Target, a DUF433 domain-containing protein from unclassified Halobacteriales: MARSETDGRPIVRTEGTLGGDPRIEGTRIGVHHVVYPILEGEYSIEHMVTVTYPDLSERDVLSALAYYIEHREEVDRVRRENDRVPENAITGPEDLPPELRSE

Starting binder, an antibody Fv: VH: EVQLQQSGAELVKPGASVKLSCTASGFSKSELFFHWVKQRPEQGLEWIGRINTDTGNIKYDPKFQGKATITADTSSNTAYLQLSSLTSEDTAVYYCARGDDLEYWGQGTTLTVSS VL: DIVLTQSQKFMSTSVGDRVSVTCKASQNVLFLFAWYQQKPGQSPKALIYSATYRESGVPDRFTGSGSGTDFTLTISNVQSEDLAEYFCQQHLGGLPTFGGGTKLEIK

The site lay across target loops carrying L18, R28 and Y53 to D55, with H33, V51, T52 and N82 on helices. Target R28 formed salt bridges with heavy-chain D101 and E103 and light-chain E55, while target D55 paired with heavy-chain R50. The light chain also covered target L18, H33, T52 and Y53. Numbering is sequential along each chain and follows no antibody scheme. All structures and outcomes here are computed predictions, with no measurements behind them.

The first design made the light-chain change L92Q in CDR-L3, where leucine rested against target T52. The variant was predicted to engage the target about as strongly as the starting design, which remained the best design so far. Glutamine only grazed target V51 and T52, while light-chain L30 picked up target P37. The leucine contact was probably modest or easily offset.

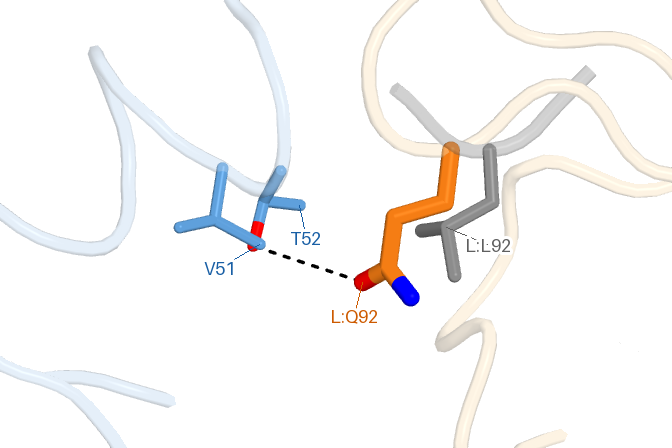
Light-chain L92Q beside target V51 and T52, with the old side chain in gray, the new one in orange and target residues in blue. The close-ups each come from a single predicted structure, whose polar contacts are dashed; the text goes by what most predictions agree on, which may be fewer bonds.

Heavy-chain D100W replaced a CDR-H3 aspartate that just brushed target T27. The modelled association improved, and the change was kept. Tryptophan spread across target T27, R28, I29 and D55. That packing may have helped, as may removing a negative charge near target D55.

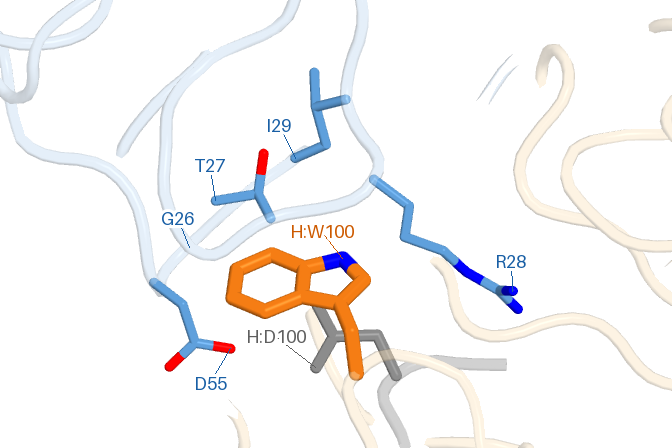
Heavy-chain D100W with target T27, R28, I29 and D55.

Light-chain Y49L altered a framework tyrosine that lay against target L18 and R28 and hydrogen-bonded to the L18 backbone. The predicted hold was looser, so tyrosine stayed. Leucine reached only target R28 and the binder shifted, suggesting that the link to target L18 helped position it.

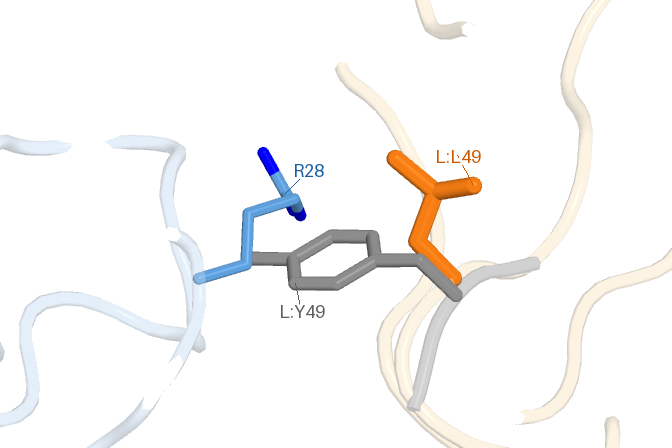
Light-chain Y49L near target R28, with the old binder laid onto the new pose.

The next design combined heavy-chain D54R + light-chain F31R. The CDR-H2 aspartate had no lasting target contact, while the CDR-L1 phenylalanine leaned on target H33. Computed binding decreased sharply, and both changes were dropped. The binder could not be placed reliably. Added positive charge may have been unwelcome, but neither arginine can be singled out.

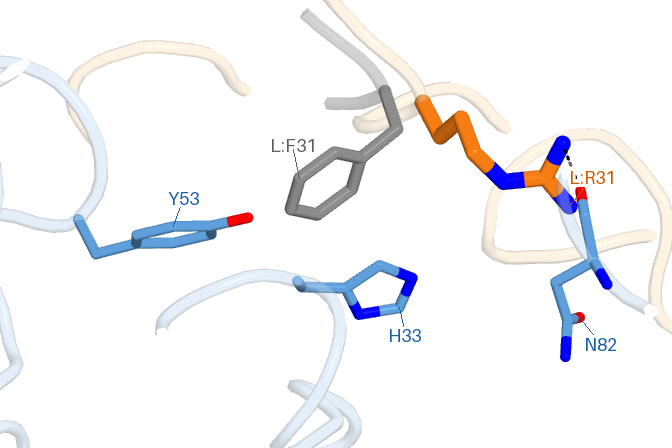
Light-chain F31R with target H33, Y53 and N82.

Heavy-chain R50Y + light-chain G93P changed the arginine paired with target D55 and a CDR-L3 glycine whose backbone hydrogen-bonded to those of target V51 and T52. Predicted affinity was greatly reduced, and the pair was discarded. The salt bridge and backbone bonds vanished, the binder moved, and heavy-chain W100 left target T27, I29 and D55. Either change could have been responsible, since tyrosine has no positive charge and proline no backbone NH.

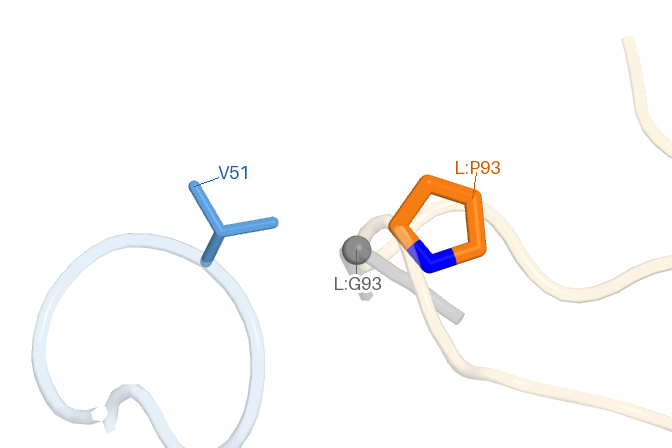
Light-chain G93P near target V51, with the old binder laid onto the new pose.

Light-chain G93V changed only the glycine bonded to target V51 and T52. This variant was predicted to engage far less strongly than the best design so far, so glycine remained. Valine touched target V51 but made neither backbone bond. Glycine probably allowed a close approach or backbone shape that larger residues could not match.

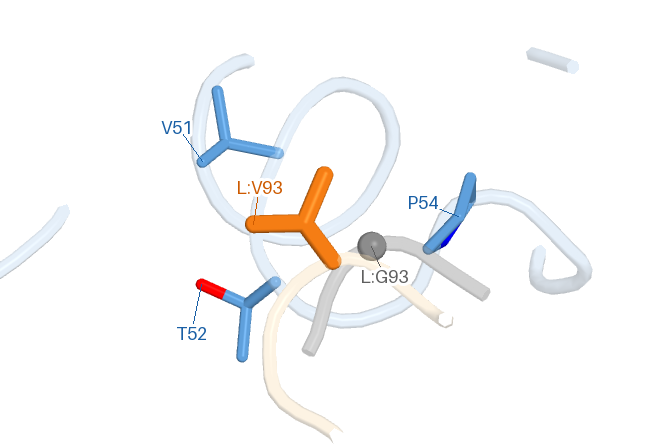
Light-chain G93V with target V51, T52 and P54.

Light-chain Y49N put a short amide in place of the tyrosine spanning target L18 and R28. The modelled association deteriorated badly, and the change was rejected. No dependable binding arrangement emerged. Asparagine can form hydrogen bonds, but presumably lacked the reach and surface of tyrosine.

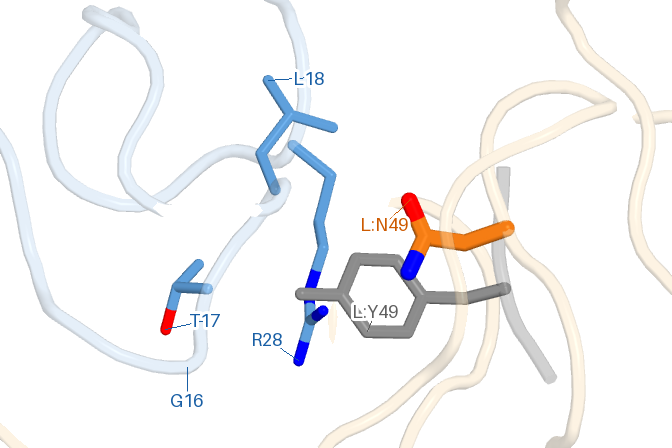
Light-chain Y49N with target G16, T17, L18 and R28.

Light-chain L32Y enlarged a CDR-L1 leucine that sat against target Y53. The predicted hold loosened, and leucine was retained. The new tyrosine contacted target T52 and Y53 and hydrogen-bonded to the latter, while light-chain G93 lost its bond to target V51. The ring may have crowded this patch, though the contacts alone do not settle why it did worse.

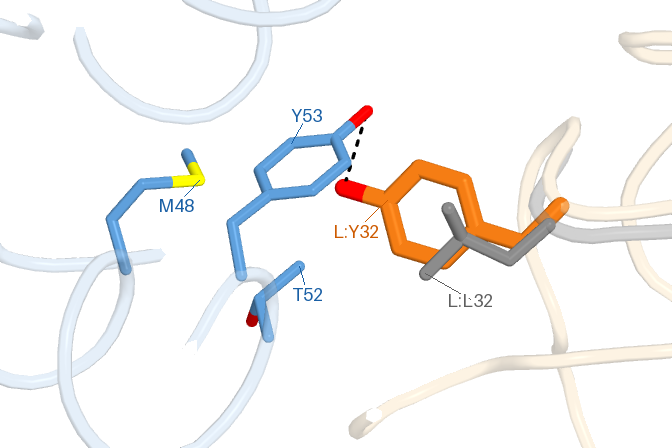
Light-chain L32Y with target M48, T52 and Y53.

Light-chain F31M + Y53F replaced the phenylalanine on target H33 and a CDR-L2 tyrosine that touched target L18 and, at this stage, hydrogen-bonded to target D21 and H32. Computed binding increased, and both changes were carried forward. In a shifted pose, light-chain M31 had no consistent partner and F53 kept only the contact with target L18. The bond from light-chain G93 to target V51 also went, so it appeared dispensable. These losses do not explain the gain, and neither change can take the credit alone.

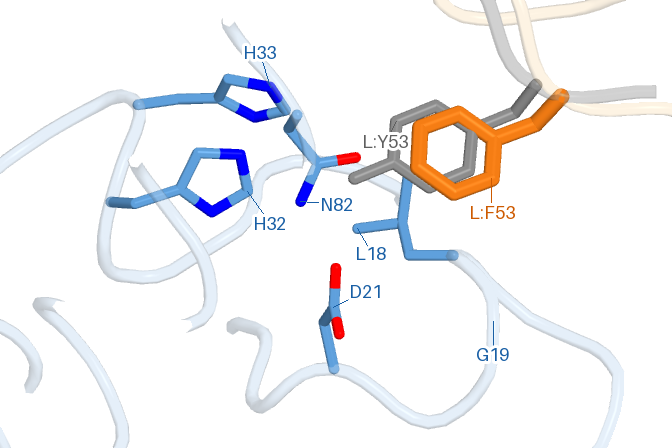
Light-chain Y53F with target L18, G19, D21, H32 and N82.

Heavy-chain W100D restored the original aspartate where tryptophan now covered target T27, R28, I29, D55 and L56. Predicted affinity fell steeply, so tryptophan stayed. Aspartate touched target T27 and hydrogen-bonded to the target R28 backbone. That apparently could not offset the smaller footprint combined with a negative charge near target D55.

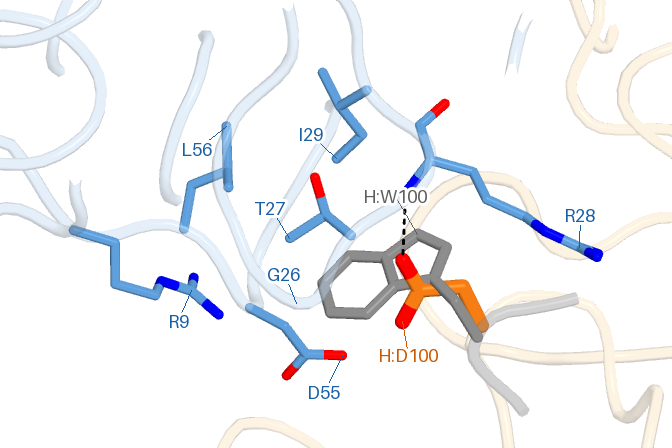
Heavy-chain W100D with target T27, R28, I29, D55 and L56.

Light-chain Y49F kept the ring that lay on target L18 and R28 but removed the hydroxyl available to the L18 backbone. The variant was predicted to engage much less strongly than the best design so far and was set aside. Its placement was too uncertain to read contacts from. The hydroxyl probably mattered, although why leucine, which also lacks it, had cost less in an earlier background is unclear.

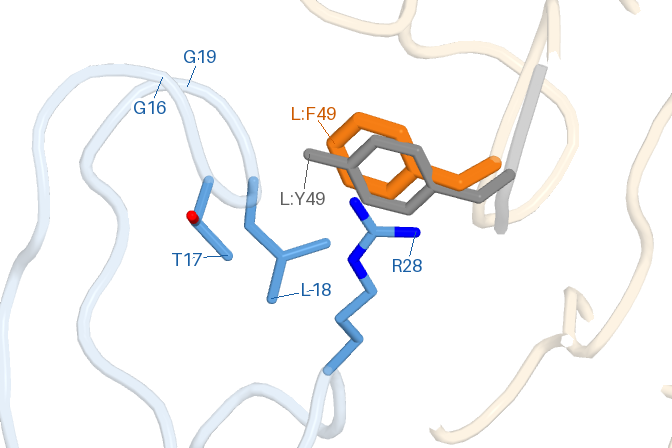
Light-chain Y49F near target L18, G19 and R28, with the variant laid onto the earlier design's pose.

Heavy-chain W100Q put a neutral amide in place of the ring covering target T27 to I29, D55 and L56. The modelled association seemed to hold, and the best design so far kept its tryptophan. Glutamine touched target T27 and hydrogen-bonded to the backbone of target G26. A well-placed bond from an uncharged side chain could apparently stand in for broad packing.

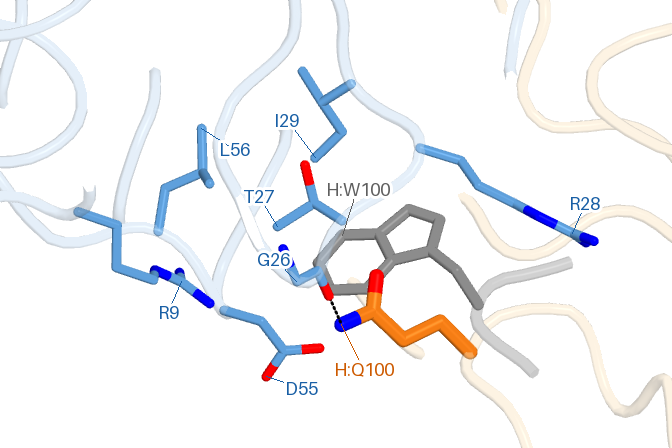
Heavy-chain W100Q with target G26, T27, R28 and D55.

Heavy-chain W100H tried a smaller ring on the same patch between target T27 and L56. The predicted hold was looser, and the change was not kept. Histidine contacted only target D55, so it likely fell short by supplying neither tryptophan's coverage nor glutamine's hydrogen bond.

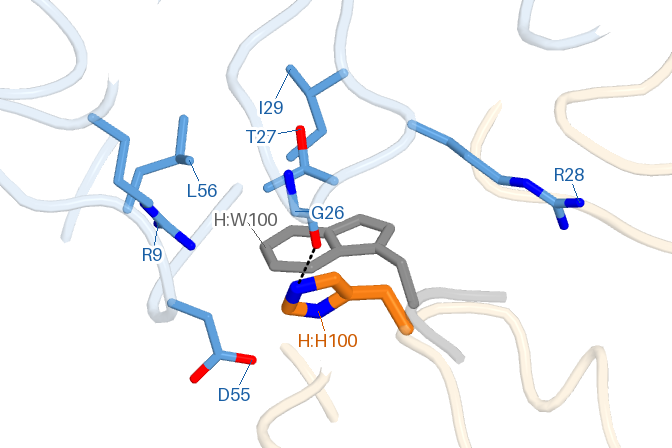
Heavy-chain W100H with target T27, I29, D55 and L56.

Light-chain M31H replaced the methionine that had no regular contact with the target. Computed binding increased, making this the best design so far. Histidine settled against target H33 and hydrogen-bonded to target Y53. A compact polar ring seems to have suited these neighbors, offering both a flat face and a hydrogen-bonding nitrogen.

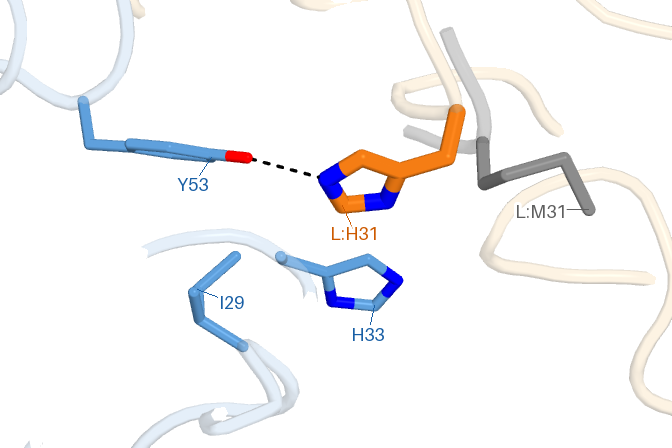
Light-chain M31H with target I29, H33 and Y53.

Heavy-chain E31D + heavy-chain I58T + light-chain P96S changed residues in CDR-H1, CDR-H2 and CDR-L3, none in sustained contact with the target. Predicted affinity improved, and all three were kept. The new residues made no lasting contacts either. Elsewhere, heavy-chain K59 met target P54, light-chain F53 reached target G19, and heavy-chain D101 lost its packing against target R28 while keeping the salt bridge. The loops may have adjusted, but the effect cannot be assigned to any one change.

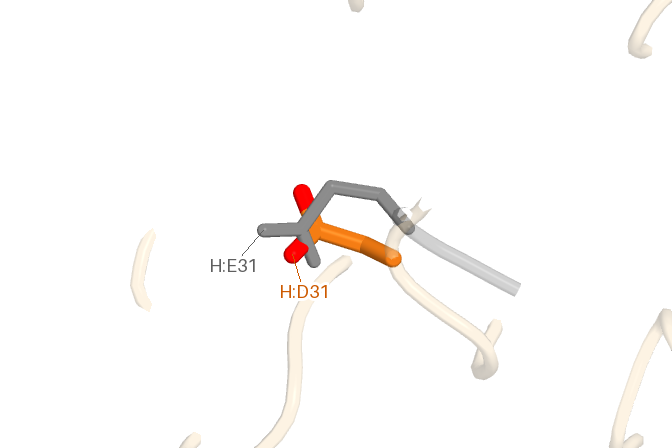
Heavy-chain E31D, with no target residue close enough to be drawn.

That design was the best overall, with a confidently modelled interface and predicted binding far better than at the start. It carried heavy-chain E31D + I58T + D100W and light-chain F31H + Y53F + P96S.

Final design: VH: EVQLQQSGAELVKPGASVKLSCTASGFSKSDLFFHWVKQRPEQGLEWIGRINTDTGNTKYDPKFQGKATITADTSSNTAYLQLSSLTSEDTAVYYCARGWDLEYWGQGTTLTVSS VL: DIVLTQSQKFMSTSVGDRVSVTCKASQNVLHLFAWYQQKPGQSPKALIYSATFRESGVPDRFTGSGSGTDFTLTISNVQSEDLAEYFCQQHLGGLSTFGGGTKLEIK

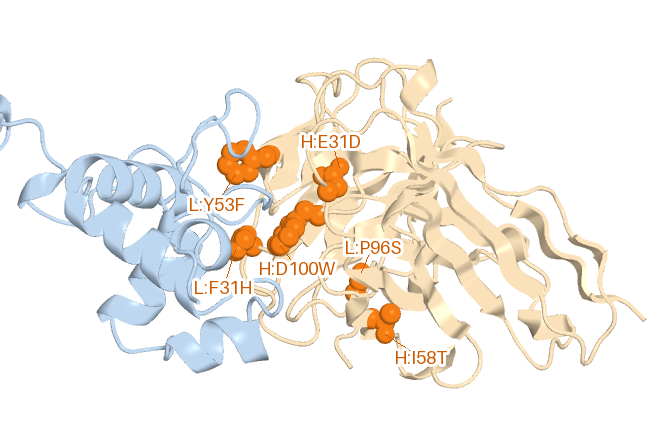
The whole final complex, with the target in pale blue, the binder in pale orange and side chains that differ from the start as orange spheres.

For this target, the predictions favored tyrosine at light-chain 49 to bond to the target L18 backbone, and glycine at light-chain 93 to meet the backbone of target T52. Heavy-chain 100 did best with a broadly packing tryptophan or a hydrogen-bonding glutamine. Around target H33 and Y53, they favored histidine at light-chain 31 and leucine at light-chain 32, while light-chain 92 accepted leucine or glutamine. The best design also kept an aromatic light-chain 53 on target L18, the acidic heavy-chain D101 and E103 and light-chain E55 around target R28, and heavy-chain R50 opposite target D55, though none of these was changed alone.

The predictions argued against leucine, asparagine or even phenylalanine at light-chain 49, added bulk at light-chain 93, tyrosine at light-chain 32, aspartate or histidine at heavy-chain 100, and arginines placed together at heavy-chain 54 and light-chain 31.